Biochemist: Our target is an AlpA-family transcriptional regulator from Sutterella, possibly one domain of it. The binder is a nanobody, numbered sequentially rather than by an antibody scheme.

Target: MTKKKPTENEVNGLDQGRPAQHSEKAGFPFFYLRLRMVCEITGLSKTTVYEYSRNDPDFPKPVKLGATCTAWRSDELAAWMDSRPRALMEGMA

Starting nanobody: QVQLQESGGGLVQPGGSLRLSCAASGRISSINLVSWFRQAPGKEREFVATATWSGSTTFYADSVQGRFTVSRDNAKNTVYLQMNSLKPEDTAVYYCAIMLRLSTGRTGLYWGQGTQVTVSS

Folding the sequences together gives this model.
Amino acid sequence: MTKKKPTENEVNGLDQGRPAQHSEKAGFPFFYLRLRMVCEITGLSKTTVYEYSRNDPDFPKPVKLGATCTAWRSDELAAWMDSRPRALMEGMA
Amino acid sequence: QVQLQESGGGLVQPGGSLRLSCAASGRISSINLVSWFRQAPGKEREFVATATWSGSTTFYADSVQGRFTVSRDNAKNTVYLQMNSLKPEDTAVYYCAIMLRLSTGRTGLYWGQGTQVTVSS
Repeated sequence: MTKKKPTENEVNGLDQGRPAQHSEKAGFPFFYLRLRMVCEITGLSKTTVYEYSRNDPDFPKPVKLGATCTAWRSDELAAWMDSRPRALMEGMA
Repeated sequence: QVQLQESGGGLVQPGGSLRLSCAASGRISSINLVSWFRQAPGKEREFVATATWSGSTTFYADSVQGRFTVSRDNAKNTVYLQMNSLKPEDTAVYYCAIMLRLSTGRTGLYWGQGTQVTVSS
């Protein structure tokens, strides 16, 4: 059980959701999420995901896994979702 | 804090079935995404299946499509991987990964420690 934390894997893969690595850095392993899954998790449209990727400094920068294969890191997406401001809803006002 | 515990692994003959469980413990408000991965000795960890918690979007690796099914139990914060028609090539340590929201509102990605599945004559 005394195994060190896994090394981060930066290899481009062909499959969806392939785990990238066991990180040697302090942190959790991550895997890649393709556009459809990102949209489902965040509730954002395809257009908005690309817009945020390009223009929002807080949104995860996408990774090119191939010429036409774009993906987002699961850990960065979770962090972005975690950092979203809380809305003040009518019941709280 | 959150811990994921996989269970349900074991030794099974080719053609058999197993159901893996991944129980999330902690003060959890909701679950967003469930994924299953596996790693055979000497190989890289590979994707098996992923699903949104609602079940509206599900994706399986080609090698398991039609044989494996992801499901869940909302009351227990537990996800399952039903594995049917098992083949020796399915032998691996299986890991679950869950993106979830804590009762504090924090969102995080968590991994289990794995459960061994061995398919052998």

Where is the site?

Structural biologist: It spans the target's Phe31 loop and helical stretches carrying Met37, Glu40, Ile41, Ala78, Met81 and Asp82. All structures and binding effects here are computed, not measured.

Biochemist: The starting nanobody is our incumbent. Its Thr107 packs against target Ala78, Met81 and Asp82, Asn32 grazes target Met81, and Phe59 has no steady partner. Do N32M, F59Q and T107N reduce affinity?

Structural biologist: No, predicted affinity is about the same, so the incumbent stays. Asn107 loses the packing but keeps a backbone hydrogen bond to target Asp82. The pose shifts, and new bonds from binder Thr52 and Ser54 to target Glu40 may compensate.

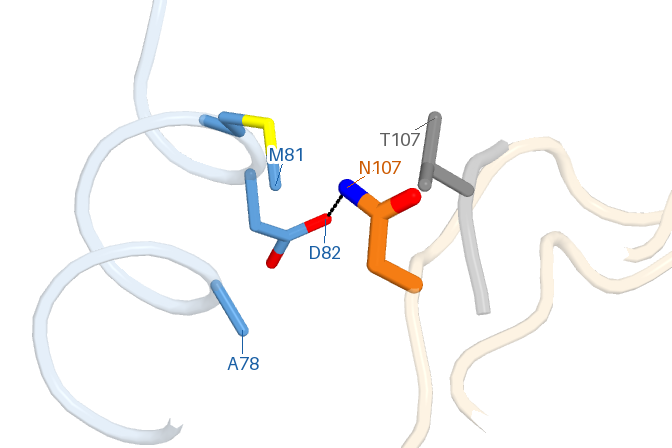
T107N beside target Ala78, Met81 and Asp82, with the old side chain gray, the new orange and the target blue. Each close-up shows one of several predicted models, with close polar atoms joined by dashes; the text follows the consensus of the predictions, so the two can differ.

Biochemist: Should N32L, V34N, S56G and T107Y bind worse? Binder Ser56 hydrogen-bonds to target Glu40, while Val34 makes no lasting contact.

Structural biologist: No, this mutant is predicted to bind better and becomes the incumbent. Tyr107 lies against target Met81 and Asp82, and Leu32 brushes target Ile41 and Met81. In the shifted pose, binder Thr52 and Ser54 replace Ser56 in bonding to target Glu40. Added nonpolar surface may help, but no mutation is isolated.

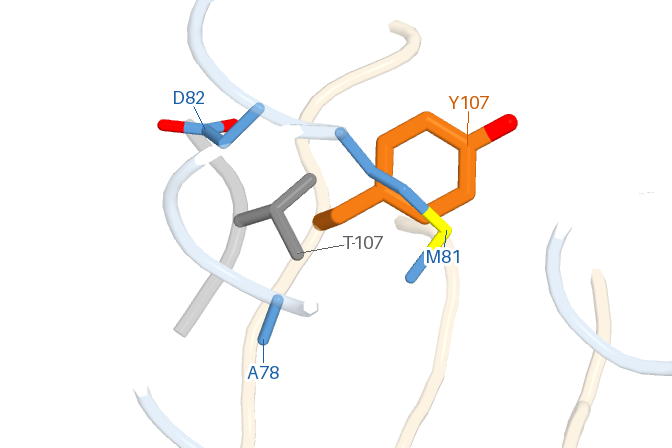
T107Y beside target Ala78, Met81 and Asp82.

Biochemist: Do F59L, R106Y, Y107F and G108D make it less effective? Binder Phe59 now contacts target Arg36 and Met37, Arg106 salt-bridges target Asp82, and Gly108 grazes target Ala78.

Structural biologist: Yes, less effective in the prediction. Phe107 still packs as the pose moves, but Tyr106 cannot form the salt bridge. Losing a positive charge and adding a negative one near target Asp82 plausibly hurts.

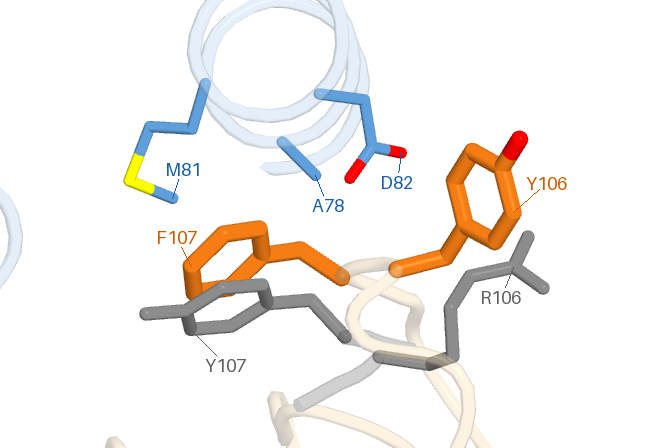
Y107F and R106Y near target Ala78, Met81 and Asp82, with the old binder overlaid on the new pose.

Biochemist: Binder Met99 rests against target Ile41, Ser74, Ala78 and Met81. Does M99I lose or gain affinity?

Structural biologist: It gains predicted affinity and is carried forward. Ile99 only skims target Leu33, Ile41, Ser74 and Met81, so contacts don't explain the gain. A less flexible, branched side chain might steady CDR3.

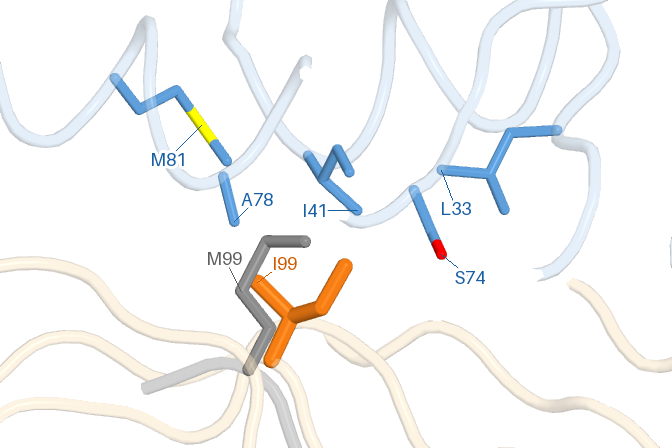
M99I among target Leu33, Ile41, Ser74, Ala78 and Met81.

Biochemist: Binder Thr52 sits against target Met37 and hydrogen-bonds to target Glu40. Does T52H reduce affinity?

Structural biologist: Yes, predicted affinity falls sharply, and no reliable pose emerges. The ring may be too bulky for the space threonine occupies.

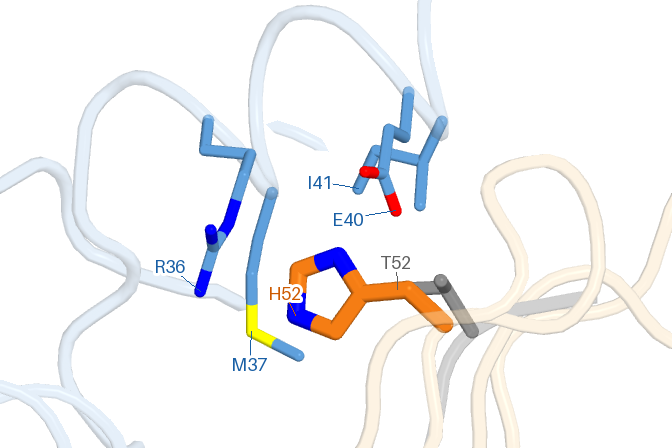
T52H overlaid on the earlier pose, near target Met37, Glu40 and Ile41.

Biochemist: Should S35E, F59Y and Y107L bind worse? The old residues contact target Phe31, Met37 and the Met81–Asp82 pair, respectively.

Structural biologist: Yes, worse binding is expected. Those contacts survive a shift in pose, leaving the cause unclear, though Glu35 may pay for placing a charge against target Phe31.

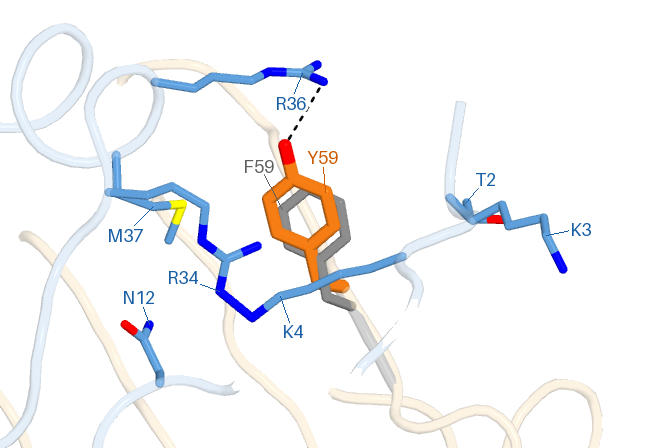
F59Y near target Arg34, Arg36 and Met37.

Biochemist: Binder Leu33 nestles against target Phe31, Met37 and Ile41. Does L33F, with F59W and I99V, make the nanobody less effective?

Structural biologist: Yes, far less by prediction, with no dependable placement. Two enlarged side chains could crowd target Met37, though the three mutations can't be separated.

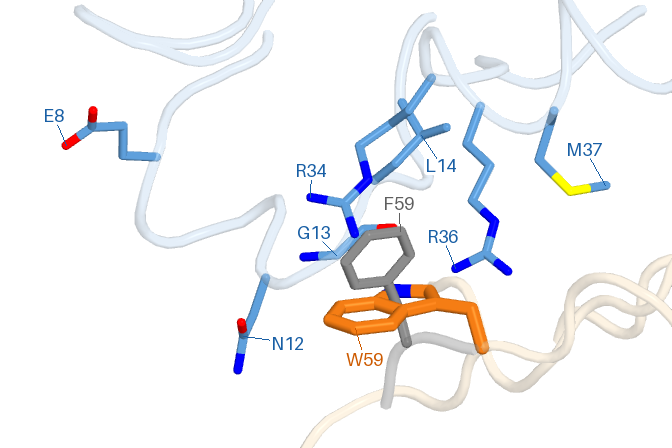
F59W near target Asn12, Arg34, Arg36 and Met37.

Biochemist: Do T57S, I99L, R101T and R106S lose or gain affinity? Binder Thr57 hydrogen-bonds to target Glu40, Arg106 pairs with target Asp82, and Arg101 lacks a steady partner.

Structural biologist: They lose a lot of predicted affinity. In an altered pose, Ser57 keeps its bond and Leu99 meets target Ile41, but Ser106 hardly reaches target Asp82. The missing salt bridge is a likely contributor.

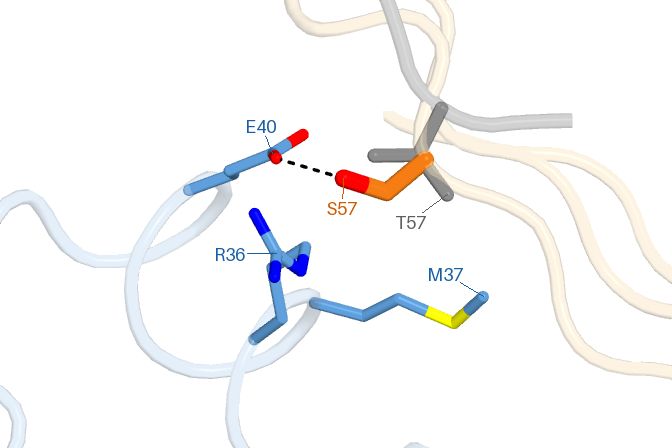
T57S beside target Arg36, Met37 and Glu40.

Biochemist: Does T52I reduce affinity? It replaces the binder threonine that touches target Met37 and Glu40.

Structural biologist: Yes, modelled affinity drops. Ile52 touches both but cannot hydrogen-bond to target Glu40, and binder Thr50 loses target Met37. Since isoleucine is also branched, threonine's hydroxyl probably matters, perhaps along with its smaller size.

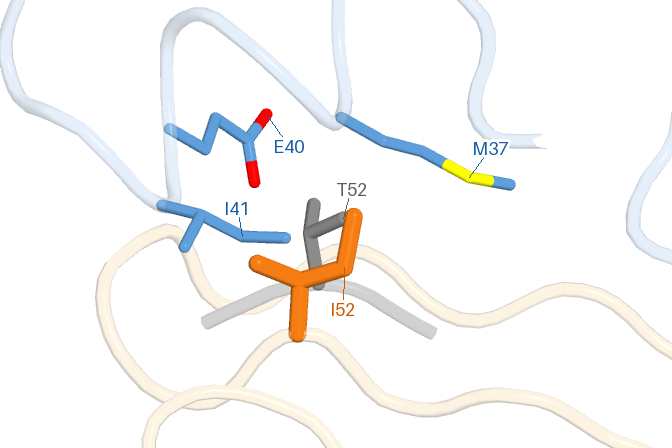
T52I beside target Met37, Glu40 and Ile41.

Biochemist: Should G55N, F59K, A97V and R106N bind worse? Binder Gly55 skims target Glu40, and the others contact target Met37, Phe31 and Asp82, respectively.

Structural biologist: Yes, the prediction is far worse, without a trustworthy pose. Possible causes include a charge beside target Met37, crowding at target Phe31 and removal of the salt bridge.

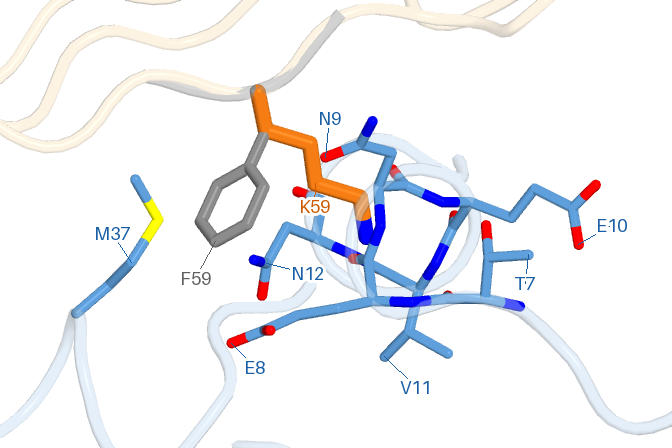
F59K overlaid on the earlier pose, near target Glu8, Asn12 and Met37.

Biochemist: Does G55N alone, at that light contact with target Glu40, make it less effective?

Structural biologist: No, it is predicted to be about equally effective and isn't kept. Asn55 packs against target Glu40 as the pose shifts, and binder Thr104 gains a backbone hydrogen bond to target Arg86. The previous loss therefore probably involves the other mutations.

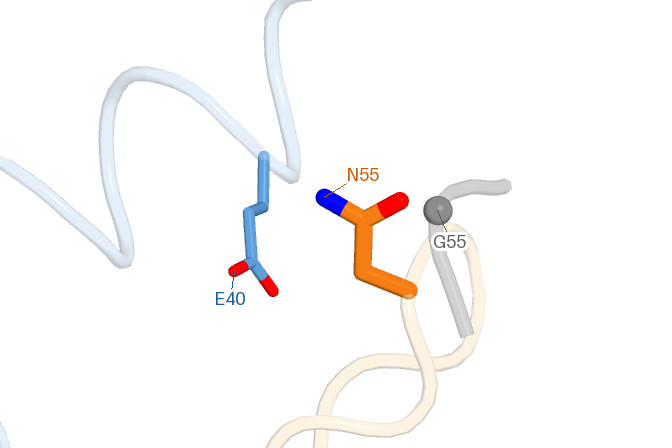
G55N beside target Glu40.

Biochemist: Do F59L, L102A and T104S lose or gain affinity? Binder Phe59 contacts target Met37, Thr104 brushes target Arg86, and Leu102 has no regular partner.

Structural biologist: They gain predicted affinity, giving a new incumbent. The contacts are essentially unchanged and don't reveal why. Leucine may fit target Met37 more comfortably, but the CDR3 mutations could equally be responsible.

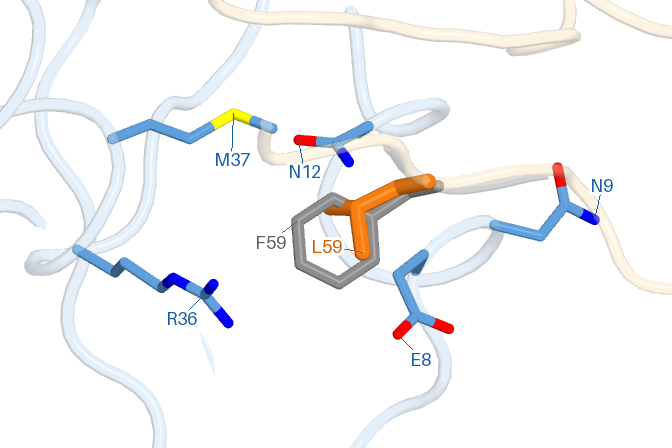
F59L near target Asn12, Arg36 and Met37.

Biochemist: Do L32N, L59F and Y107A reduce affinity? The outgoing residues lie against target Ile41, Met37 and the Met81–Asp82 pair, respectively.

Structural biologist: Yes, the computed loss is large. The pose moves and Phe59 loses steady contact. Asn32 and Ala107 keep their partners but offer less nonpolar surface, which may add to the cost.

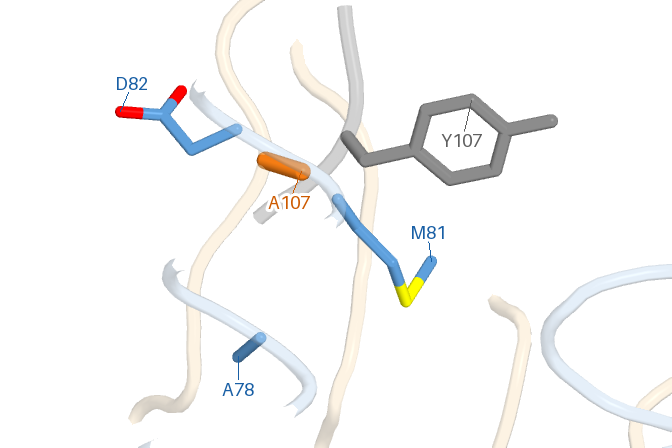
Y107A beside target Ala78, Met81 and Asp82.

Biochemist: Binder Ser54 hydrogen-bonds to the backbone of target Glu40. Should S54A bind worse?

Structural biologist: No, about the same is expected, and the incumbent stays. Ala54 makes no steady contact, suggesting that bond is dispensable, perhaps because water can substitute.

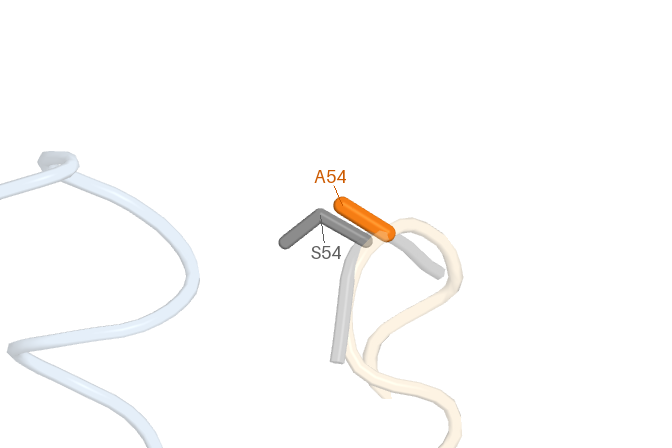
S54A, with the old binder overlaid on the new pose.

Biochemist: Binder Leu33 now touches target Phe31 and Ile41. Does L33D, with L59I and Y107L, make it less effective?

Structural biologist: Yes, predicted binding is much weaker, with no convincing arrangement. Burying aspartate against those hydrophobic residues would be costly, making it the leading suspect.

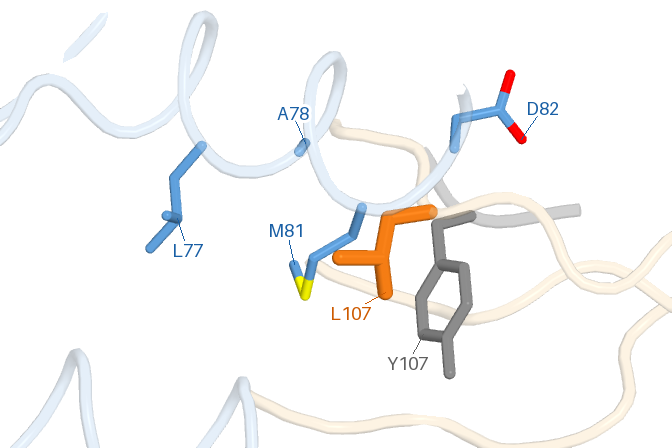
Y107L overlaid on the earlier pose, near target Ala78, Met81 and Asp82.

Biochemist: Do L33G, L59F and I99L lose or gain affinity? Between them, the old residues touch target Phe31, Met37 and Ile41.

Structural biologist: They lose heavily in the prediction, and the pose is uncertain. Glycine could leave a hydrophobic gap, although both accompanying mutations also appear in other weakened mutants.

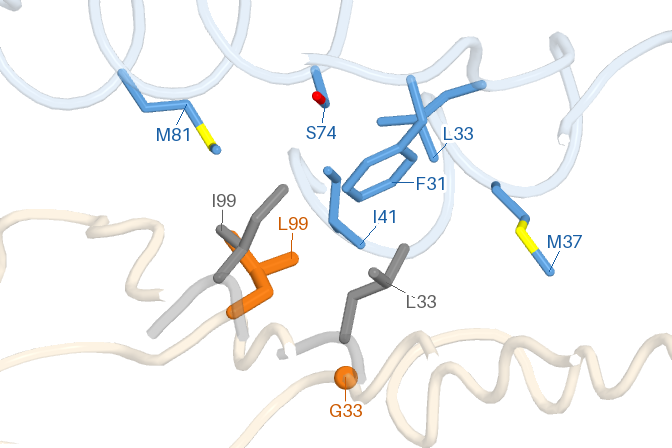
I99L and L33G overlaid on the earlier pose, near target Phe31, Met37 and Ile41.

Biochemist: Do S35L, Y107F, G108P and L109Y reduce affinity? Binder Ser35 and Leu109 contact target Phe31, and Leu109 also reaches target Ser74 and Asp75.

Structural biologist: Yes, predicted affinity falls. Tyr109 adds hydrogen bonds to target Ser74 and the Pro29 backbone, but the pose shifts and binder positions 33, 37, 97 and 109 lose target Phe31. Binder Phe47 and Thr50 pick up that ring, apparently without making up the difference.

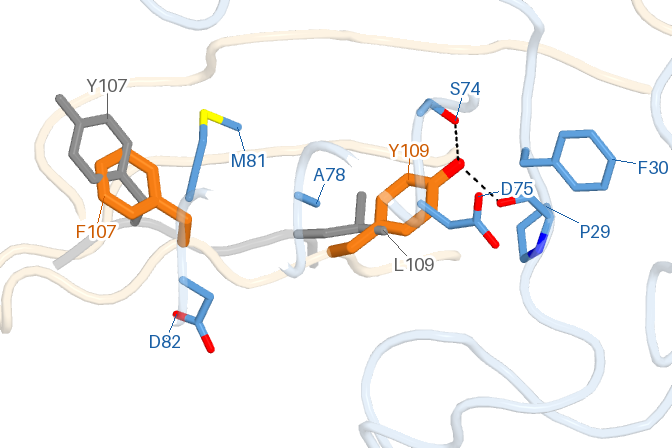
L109Y and Y107F near target Pro29, Ser74, Met81 and Asp82.

Biochemist: Should L32F, L59F and R106S bind worse? The current residues engage target Ile41, Met37 and Asp82, respectively.

Structural biologist: Yes, far worse by prediction. In a shifted pose Phe32 adds target Met81, but Phe59 only brushes target Met37 and Ser106 forms no salt bridge. Those losses probably dominate.

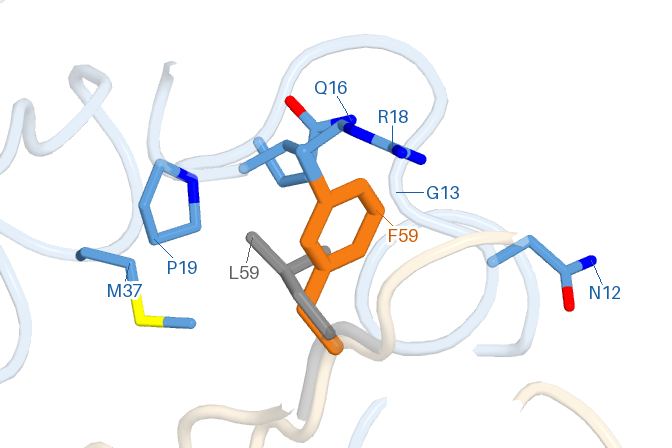
L59F near target Asn12 and Met37, with the old binder overlaid on the new pose.

Biochemist: Which design is best overall?

Structural biologist: The one carrying N32L, V34N, S56G, F59L, M99I, L102A, T104S and T107Y. It is predicted to bind far better than the start, with moderate confidence in its interface.

Final nanobody: QVQLQESGGGLVQPGGSLRLSCAASGRISSILLNSWFRQAPGKEREFVATATWSGGTTLYADSVQGRFTVSRDNAKNTVYLQMNSLKPEDTAVYYCAIILRASSGRYGLYWGQGTQVTVSS

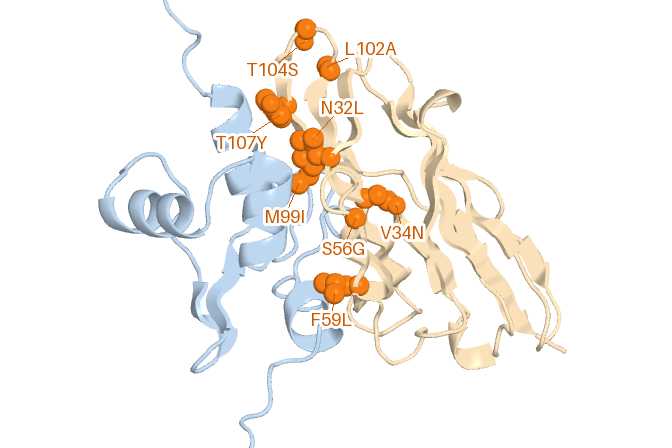
The final complex, target pale blue and binder pale orange, with mutated side chains as orange spheres.

Biochemist: What does this target want from a binder?

Structural biologist: The predictions favor a largely hydrophobic pocket for target Phe31, formed by binder Leu33, Ser35, Phe37, Ala97, Leu109 and Trp111. Beside it, binder Leu32, Leu59 and Tyr107 cover target Ile41, Met37 and Met81, and isoleucine beats methionine at binder position 99.

They also favor partners for two target acids: a small hydroxyl side chain, binder Thr52, for Glu40, and a positive one, binder Arg106, for Asp82. They argue against bulk or a missing hydroxyl at binder position 52, and against charges in the pocket. Every mutant replacing binder Leu33 or Arg106 is predicted to bind worse, so both look worth keeping, though neither is ever changed alone.